Exploring a nanobody interface with a DUF493 protein

The starting design is a nanobody (VHH) directed at a DUF493 domain-containing protein from Desulfuromonas sp. Every structure here is computed, and every change in binding is predicted rather than measured.

Target sequence: MTDSAVPEIEFPCDYTFKAFGPGNAGDAFRLAVKEAVNRSANCPDDAIRVRLSSGGKYSCVSALTHLTSKEQLYTIYRNLKSIDGLVYLL

Starting nanobody: QVQLVESGGGLVQAGGSLRLSCAASGYTSSIHSMGWYRQAPGKERELVAGILLVVDMTYYADSVKGRFTISRDNAKNTVYLQMNSLKPEDTAVYYCAAHVGRNLDDIYWGQGTQVTVSS

A model of the two together, with the target as the first chain:
């Protein structure tokens, strides 16, 4: 049936991408995440939030994104994976 | 809630190979990603390789790219780390980790397995 790691997501949907970078990256990491998402989607600034993790070790950028297909989901994760300084994706 | 059991560590000569296994049990449906970290004496624990289960996407630390491969079996509760072309600097305790949900702080760790690479 399915060998996919995508867990029964129905499209279209609203999906939050979470990317973690160094806590001292400033605005550069947020901008990199925005660019990576917006290569294939339209995620405006007010749908993007930045928080520091517990203890300030990581910067977590959350991008609430409207997705229309599984291919879009995979493409955005691939783009995020390529960001210099990326620590984790969730 | 989630238990992780590593196996496959040991002593190996430089240039050799090892395959680590990590079996997850418990409330495994909540696992979002799994990966391998390592910690050498006197150093901080560092990511080695991970797999993002939602899209079956792998990623690696630069120091291991091309030498290590993370994979999972069709049962999706077990991940493997194939370590090739091992170097003495790969010597460390290797920990399996699982991120539950979408929160970096919700992480479960295995007990660790020692990998020692002799020159």
């Amino acid at each position: 049936m399915t060998d996919s790691a995508v867990p029964e997501i129905e499209f279209p949907c609203d999906y939050t991408f979470k990317a973690f970078g160094p806590g001292n990256a400033g605005d550069a990491f947020r901008l990199a995440v925005k660019e990576a998402v917006n290569r294939s989607a339209n995620c405006p600034d007010d749908a993007i939030r930045v928080r520091l993790s517990s203890g300030g070790k990581y910067s977590c950028v959350s991008a609430l994104t409207h997705l229309t297909s599984k291919e879009q989901l995979y493409t955005i994760y691939r783009n995020l994976k390529s960001i210099d300084g990326l620590v984790y994706l969730l | 809630q989630v238990q992780l059991v590593e196996s496959g560590g040991g002593l190996v000569q430089a240039g050799g190979s090892l395959r680590l296994s990590c079996a997850a049990s418990g409330y495994t449906s909540s696992i979002h990603s799994m990966g391998w970290y390592r910690q050498a004496p006197g150093k901080e624990r560092e990511l080695v390789a991970g797999i993002l289960l939602v899209v079956d996407m792998t990623y690696y630390a630069d120091s291991v790219k091309g030498r290590f491969t993370i994979s999972r079996d069709n049962a999706k509760n077990t991940v493997y780390l194939q370590m090739n072309s091992l170097k003495p600097e790969d010597t460390a305790v290797y920990y399996c980790a699982a991120h539950v949900g979408r929160n970096l702080d919700d992480i479960y760790w295995g007990q660790g397995t020692q990998v020692t690479v002799s020159s």

Residues are numbered sequentially along each chain, not by an antibody scheme. The nanobody's CDR2 lies against a target helix, with L52, V54, V55, M57 and Y59 covering the face formed by L73, Y74, Y77, R78 and K81. In CDR3, H99, R102 and L104 reach target strand residues including Y15, K18, Y88 and L90, while H32 of CDR1 also touches L90.

All edits are to the nanobody. Each mutant is made from and compared with the baseline, the best design so far.

The first mutant combines V55D in CDR2 with D105N in CDR3. V55 packs against target L73, Y74 and Y77, while D105 grazes target S54. What is the net effect on binding?

Prediction: A large net loss. No reliable pose emerges, so new contacts cannot be described. Putting a charge against a largely hydrophobic helix face is a plausible cause, though D105N is not tested separately.

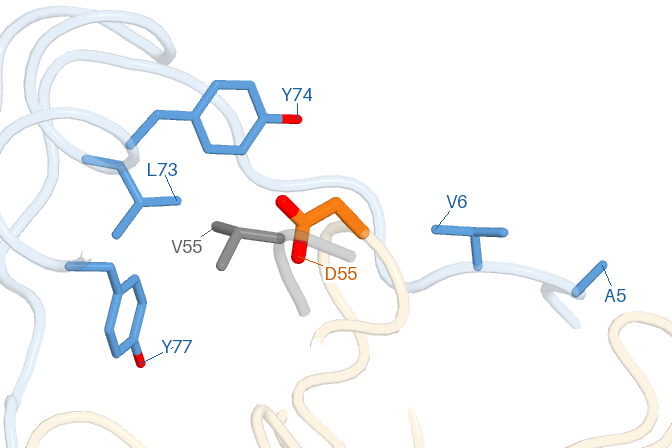
V55D near target L73, Y74 and Y77, with the old side chain gray, the new one orange and target residues blue. Only one of the repeated predictions is pictured each time, with dashes for its possible hydrogen bonds; the discussion ignores those that don't recur across predictions.

Next come S33G in CDR1 and L52S in CDR2. S33 brushes target L90, and L52 rests on target Y77 and L89. Which word fits this mutant's binding, stronger or weaker?

Prediction: Neither; about equal. The pose shifts, and S52 trades leucine's packing for a backbone hydrogen bond to target Y88. H32 moves from target L90 to Y15, so new contacts may offset the lost ones. The baseline stays.

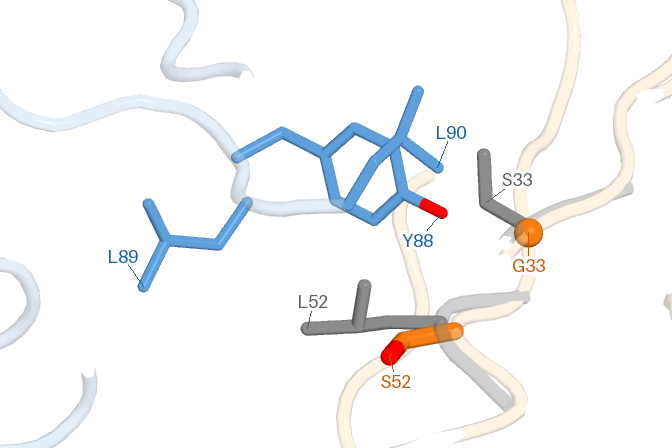
L52S and S33G with target Y88, L89 and L90, the old binder overlaid on the new pose.

L104P alters a CDR3 leucine that touches target F20, Y58 and Y88. Would this be a stronger or a weaker candidate for binding?

Prediction: Neither; it seems equivalent. Proline keeps only the F20 contact, and R102 loses some of its hold, while Y59 gains a hydrogen bond to the backbone of target L89. The leucine's wider packing appears dispensable here, but the edit is not kept.

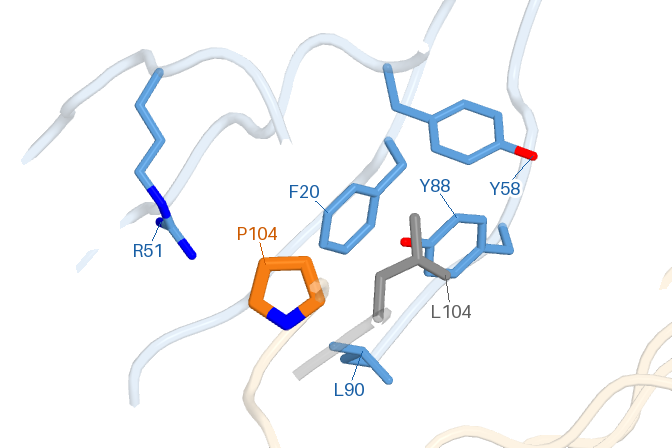
L104P with target F20, Y58 and Y88.

Now take H32A, H99L and R102D together. Both histidines touch target L90, and H99 also meets Y88. R102 lies against target Y15, K18 and L90 and hydrogen-bonds to T16, K18 and L90. Is this mutant better, worse or a tie?

Prediction: Much worse. The complex has no dependable pose. All three of these contacts with L90 change at once, which may remove too much support, but no single edit can be blamed.

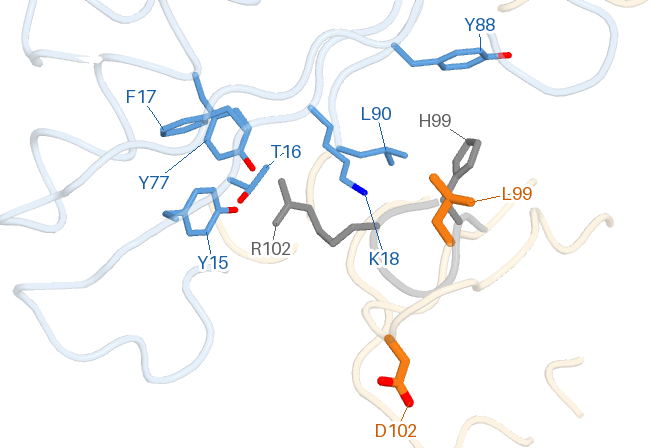
R102D and H99L overlaid on the baseline's pose, with target Y15, T16, K18, Y88 and L90.

Y59F removes the hydroxyl from a CDR2 tyrosine that packs against target K81. Does it damage the interface?

Prediction: No, it likely benefits binding. F59 keeps K81 and adds target Y88 and L89, although H32 and M57 give up some packing. Without the polar hydroxyl, the ring probably settles more easily against this nonpolar patch. This mutant becomes the baseline.

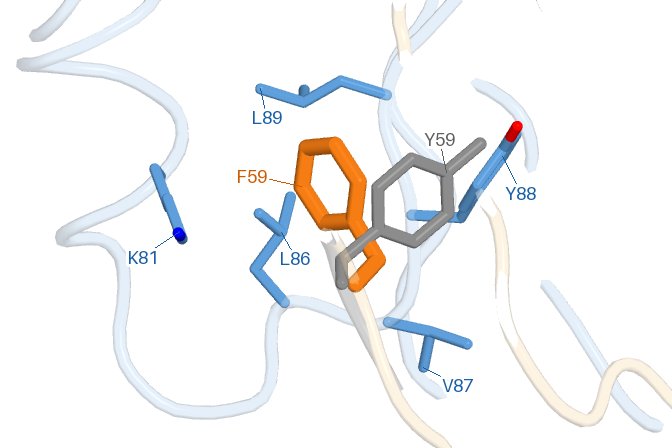
Y59F with target K81, Y88 and L89, the old binder overlaid on the new pose.

The next mutant carries Y27M, S33T and F59W. Y27 in CDR1 has no lasting target contact, S33 skims target Y88 and L90, and F59 sits against target K81, Y88 and L89. What is the net effect?

Prediction: A net loss in binding. M27 stays out of contact and T33 hydrogen-bonds to Y88, but W59 retains only Y88. Tryptophan may be too bulky to fit as phenylalanine does, though the other edits could contribute.

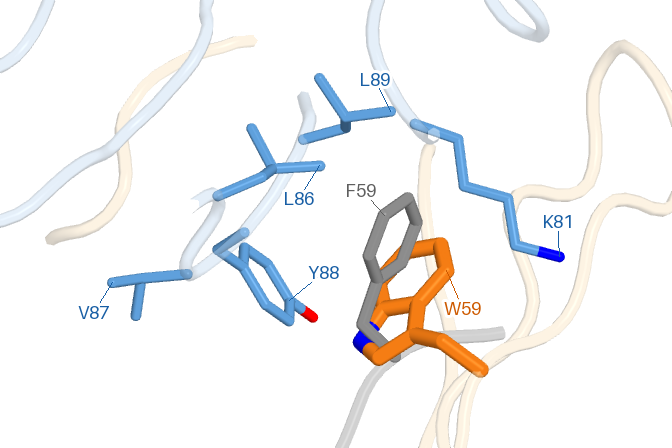
F59W with target K81, Y88 and L89.

Consider H99Y with R102L, both in CDR3. In this baseline, H99 touches target L90, while R102 packs against target Y15 and hydrogen-bonds to the D14 backbone. Is binding stronger or weaker?

Prediction: Stronger. Y99 stays on L90. L102 nestles against target I9, C13 and Y15 and pairs backbone to backbone with T16, which neighboring N103 now also engages. Nonpolar packing beside a paired strand could explain the gain, but the edits share the credit. Both enter the baseline.

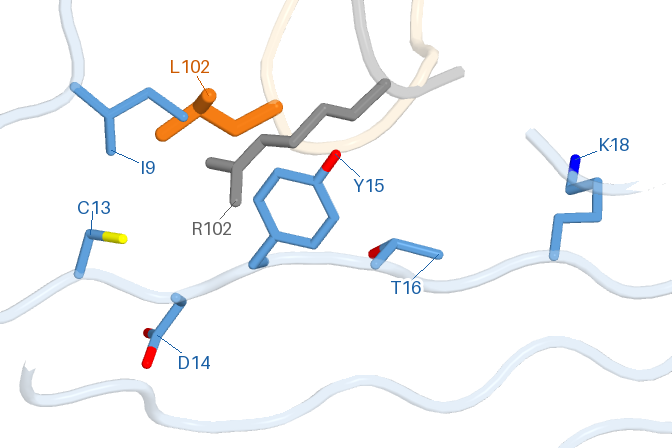
R102L with target I9, C13, D14, Y15 and T16.

G50D and L104H change a CDR2 glycine that just reaches target Y88 and a leucine now resting on target K18 and L90. Do they make a stronger or a weaker candidate?

Prediction: Neither; it seems equivalent. D50 packs against Y88. H104 keeps the leucine's partners and adds hydrogen bonds to target Y15 and the T16 backbone. Meanwhile H32 leaves target Y15 and Y77 for P7 and I9, so the gains may amount to an exchange. Neither edit is kept.

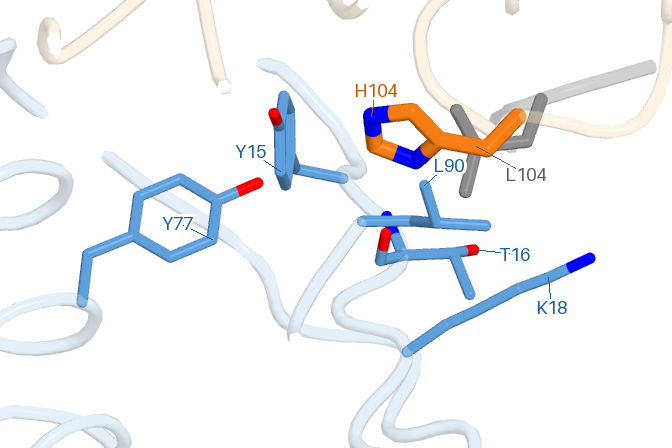
L104H with target Y15, T16, K18 and L90.

Now pair L104H with S33A. L104 again starts on target K18 and L90, and S33 has only a glancing contact with L90. Which tag applies: better, worse or tie?

Prediction: Tie. A33 remains peripheral, and H104 again takes over target Y15 from H32. D105 gains a salt bridge to target K18, with no clear overall benefit. The serine hydroxyl seems to matter little, and the baseline stands.

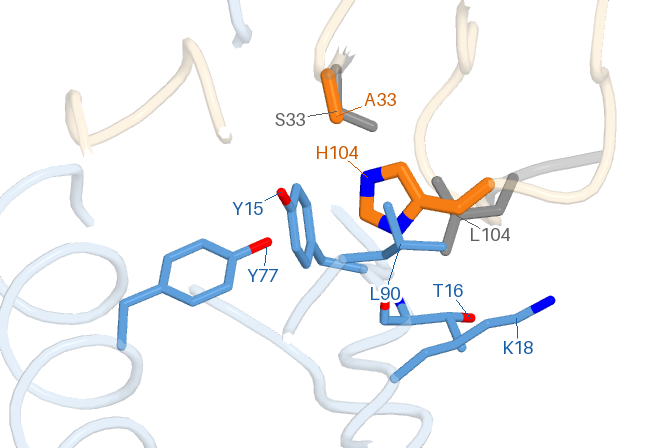
L104H and S33A with target Y15, T16, K18, Y77 and L90.

I31V shortens a CDR1 residue that grazes target P7, and the accompanying Y99D replaces the ring on target L90. Do these edits damage the interface?

Prediction: Yes, binding likely suffers badly. V31 stays marginal, while D99 forms a salt bridge with target K18 and the pose shifts. Positions 99 and 32 both lose L90, and M57 loses target K81. The new charge pair probably cannot repay that lost packing.

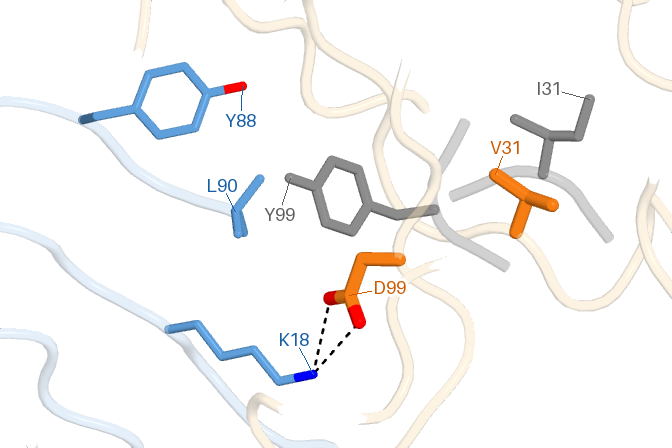
Y99D and I31V with target K18, Y88 and L90.

Here L104H is made alone, replacing the leucine against target K18 and L90. What is its net effect on binding?

Prediction: No net effect. H104 packs against target Y15 and L90 and hydrogen-bonds to the T16 backbone, and D105 pairs with K18. H32 again loses target Y15 and Y77, suggesting that the two histidines compete for Y15. The baseline is unchanged.

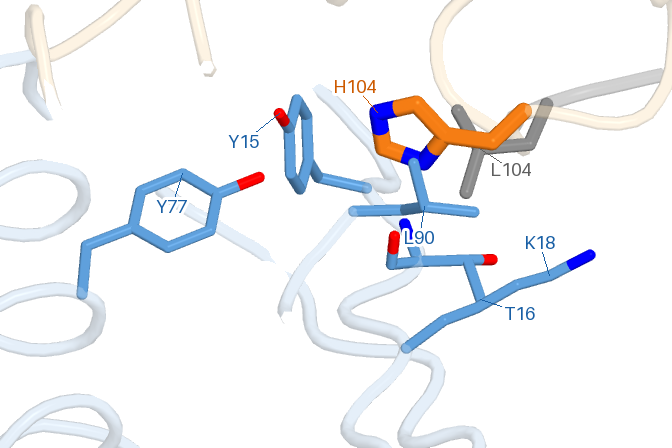
L104H with target Y15, T16, K18, Y77 and L90.

The next edits are V54I, F59Y and N103G. V54 touches target P7 and Y77, F59 covers target K81, Y88 and L89, and N103 packs and hydrogen-bonds with target T16. Is binding stronger or weaker?

Prediction: Much weaker. In a shifted pose, I54 meets target I9, Y15 and Y77, and H32 loses the latter two. Y59 hydrogen-bonds to the L89 backbone but lets go of K81, and G103 loses T16. Undoing the helpful Y59F while loosening CDR3 is a plausible combined cause.

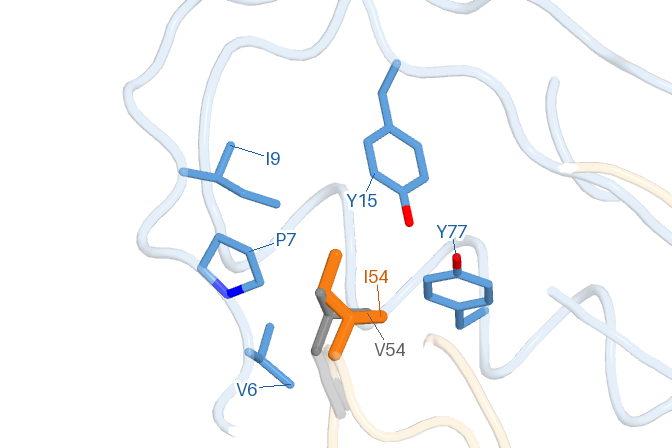
V54I with target P7, I9, Y15 and Y77.

Now F59Y comes with S33D. F59 lies on target K81, Y88 and L89, and S33 sits at the edge of target L90. Would this candidate bind more strongly or more weakly?

Prediction: Far more weakly, it seems. No convincing pose is found. Tyrosine at 59 allowed a pose in the starting design, so suspicion also falls on the new charge beside nonpolar L90.

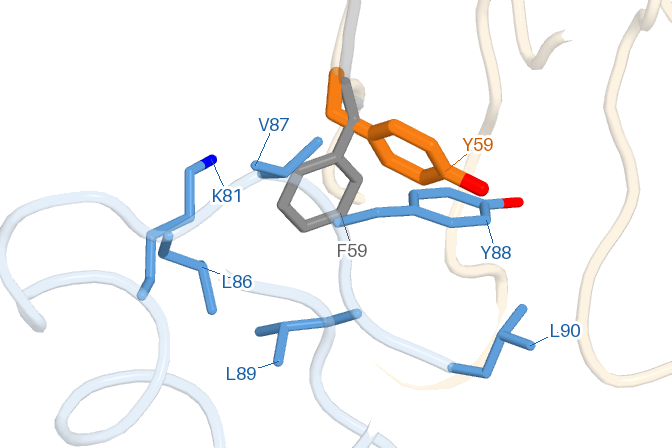
F59Y overlaid on the baseline's pose, with target K81, Y88, L89 and L90.

Take G50W with L102I. G50 is barely in reach of target Y88, while L102 packs against target I9, C13 and Y15 and pairs with the T16 backbone. Is the result better, worse or a tie?

Prediction: Worse. W50 gains packing on target Y88 and L90, but I102 keeps only Y15, and N103 stops packing against T16. Isoleucine's branching near the backbone may fit poorly, or the large tryptophan may disturb the interface.

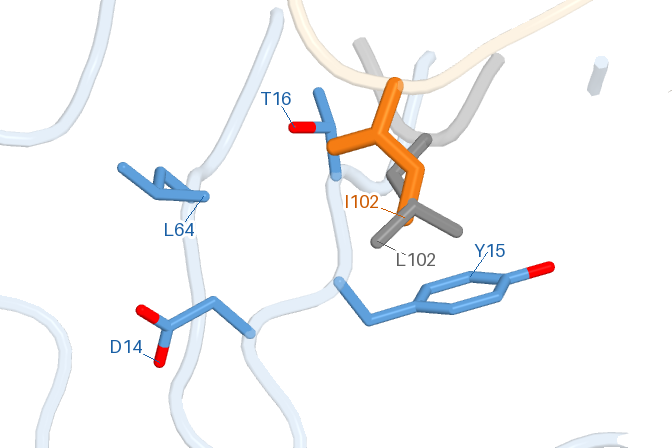
L102I with target D14, Y15 and T16, the old binder overlaid on the new pose.

L102H alone replaces that same leucine, with its contacts to target I9, C13, Y15 and T16. Does it harm the interface?

Prediction: No, binding likely holds. H102 keeps Y15 and hydrogen-bonds to the backbone of target D14, perhaps compensating for the other lost contacts. Leucine is thus not the only workable residue here, though it stays in the baseline.

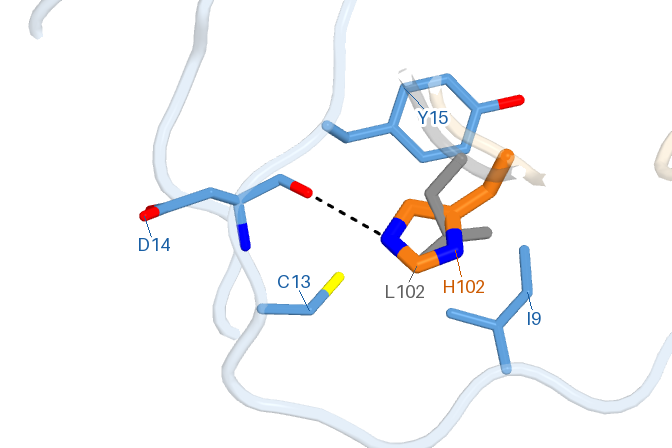
L102H with target I9, C13, D14 and Y15.

Another mutant joins H32N, V54Q and L104H. H32 hydrogen-bonds to target Y15 and Y77 and packs against Y15 and L90. V54 touches target P7 and Y77, and L104 touches target K18 and L90. What is the net effect?

Prediction: A net gain in binding. N32 withdraws almost entirely, while H104 packs against Y15, K18 and L90 and hydrogen-bonds to target T16 and K18. Q54 bonds to the P7 backbone and packs against target I9. Framework residue N74 pairs with the backbone of target A5, and D105 forms a salt bridge with K18.

Since L104H alone ties, the gain seems to need one or both of its partners. The smaller N32 may leave Y15 to H104, while Q54 may secure the target's N-terminal loop. All three edits are carried forward.

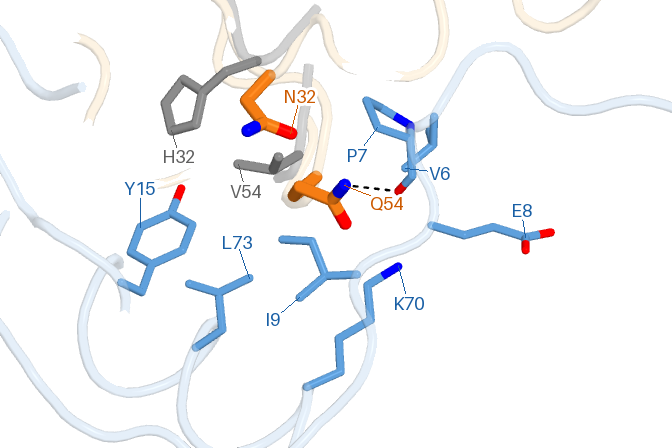
V54Q and H32N with target P7, E8, I9 and Y15.

Consider F59P, L102Y and N103Q. F59 rests on target K81, Y88 and L89. L102 contacts target I9, C13, Y15 and T16, and N103 hydrogen-bonds to target T16 and K18. Is binding stronger or weaker?

Prediction: Much weaker. Y102 keeps the leucine's contacts and adds a hydrogen bond to the backbone of target E10, while Q103 bonds to target D14 and T16. P59 holds only Y88, and the backbone bonds from T58 to target K81 and from N74 to target A5 disappear. Proline may distort CDR2 as well as remove its aromatic packing, though it is not tested alone.

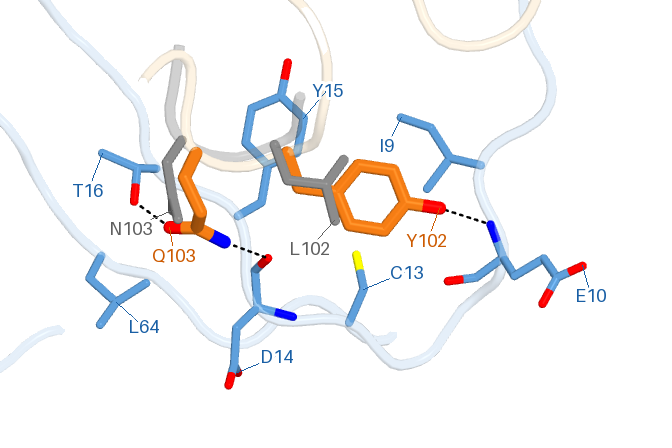
L102Y and N103Q with target I9, E10, C13, D14, Y15 and T16.

The best design overall carries H32N, V54Q, Y59F, H99Y, R102L and L104H. It is predicted to bind far better than the starting design, with a confidently modelled interface.

Final nanobody: QVQLVESGGGLVQAGGSLRLSCAASGYTSSINSMGWYRQAPGKERELVAGILLQVDMTFYADSVKGRFTISRDNAKNTVYLQMNSLKPEDTAVYYCAAYVGLNHDDIYWGQGTQVTVSS

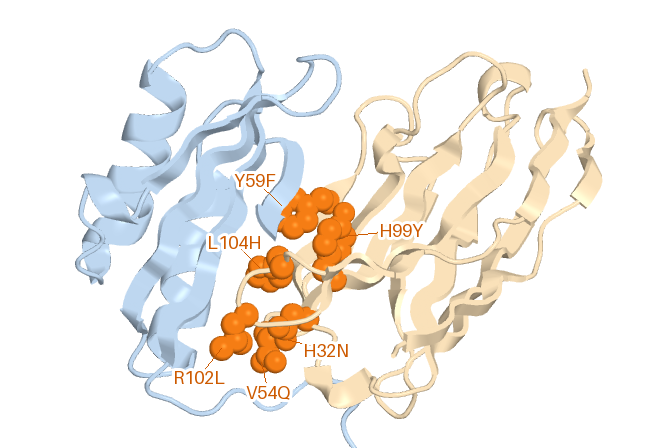
The final complex, with the target pale blue, the binder pale orange and the side chains that differ from the start as orange spheres.

On this target, the predictions favor nonpolar cover for the helix and the nearby strand. Nanobody L52, V55 and M57 surround target Y77, F59 spans target K81, Y88 and L89, and Y99 rests on target L90. Phenylalanine at 59 has the clearest support, because its benefit appears in a single edit.

Along target Y15, T16 and K18, they favor packing combined with hydrogen bonds. Leucine or histidine works at nanobody position 102, with asparagine at 103 and aspartate at 105 to meet K18. Histidine at 104 helps as part of a set with asparagine at 32 and glutamine at 54, the last reaching the backbone of target P7.

The predictions argue for caution with aspartate at 33, 55, 99 or 102, tryptophan at 50, isoleucine at 102, glycine at 103 and any departure from phenylalanine at 59. Most of these warnings come from combined edits, so they identify suspects only. Extra hydrogen bonds or salt bridges do not by themselves improve predicted binding, especially when they come at the cost of packing against target K81 or L90.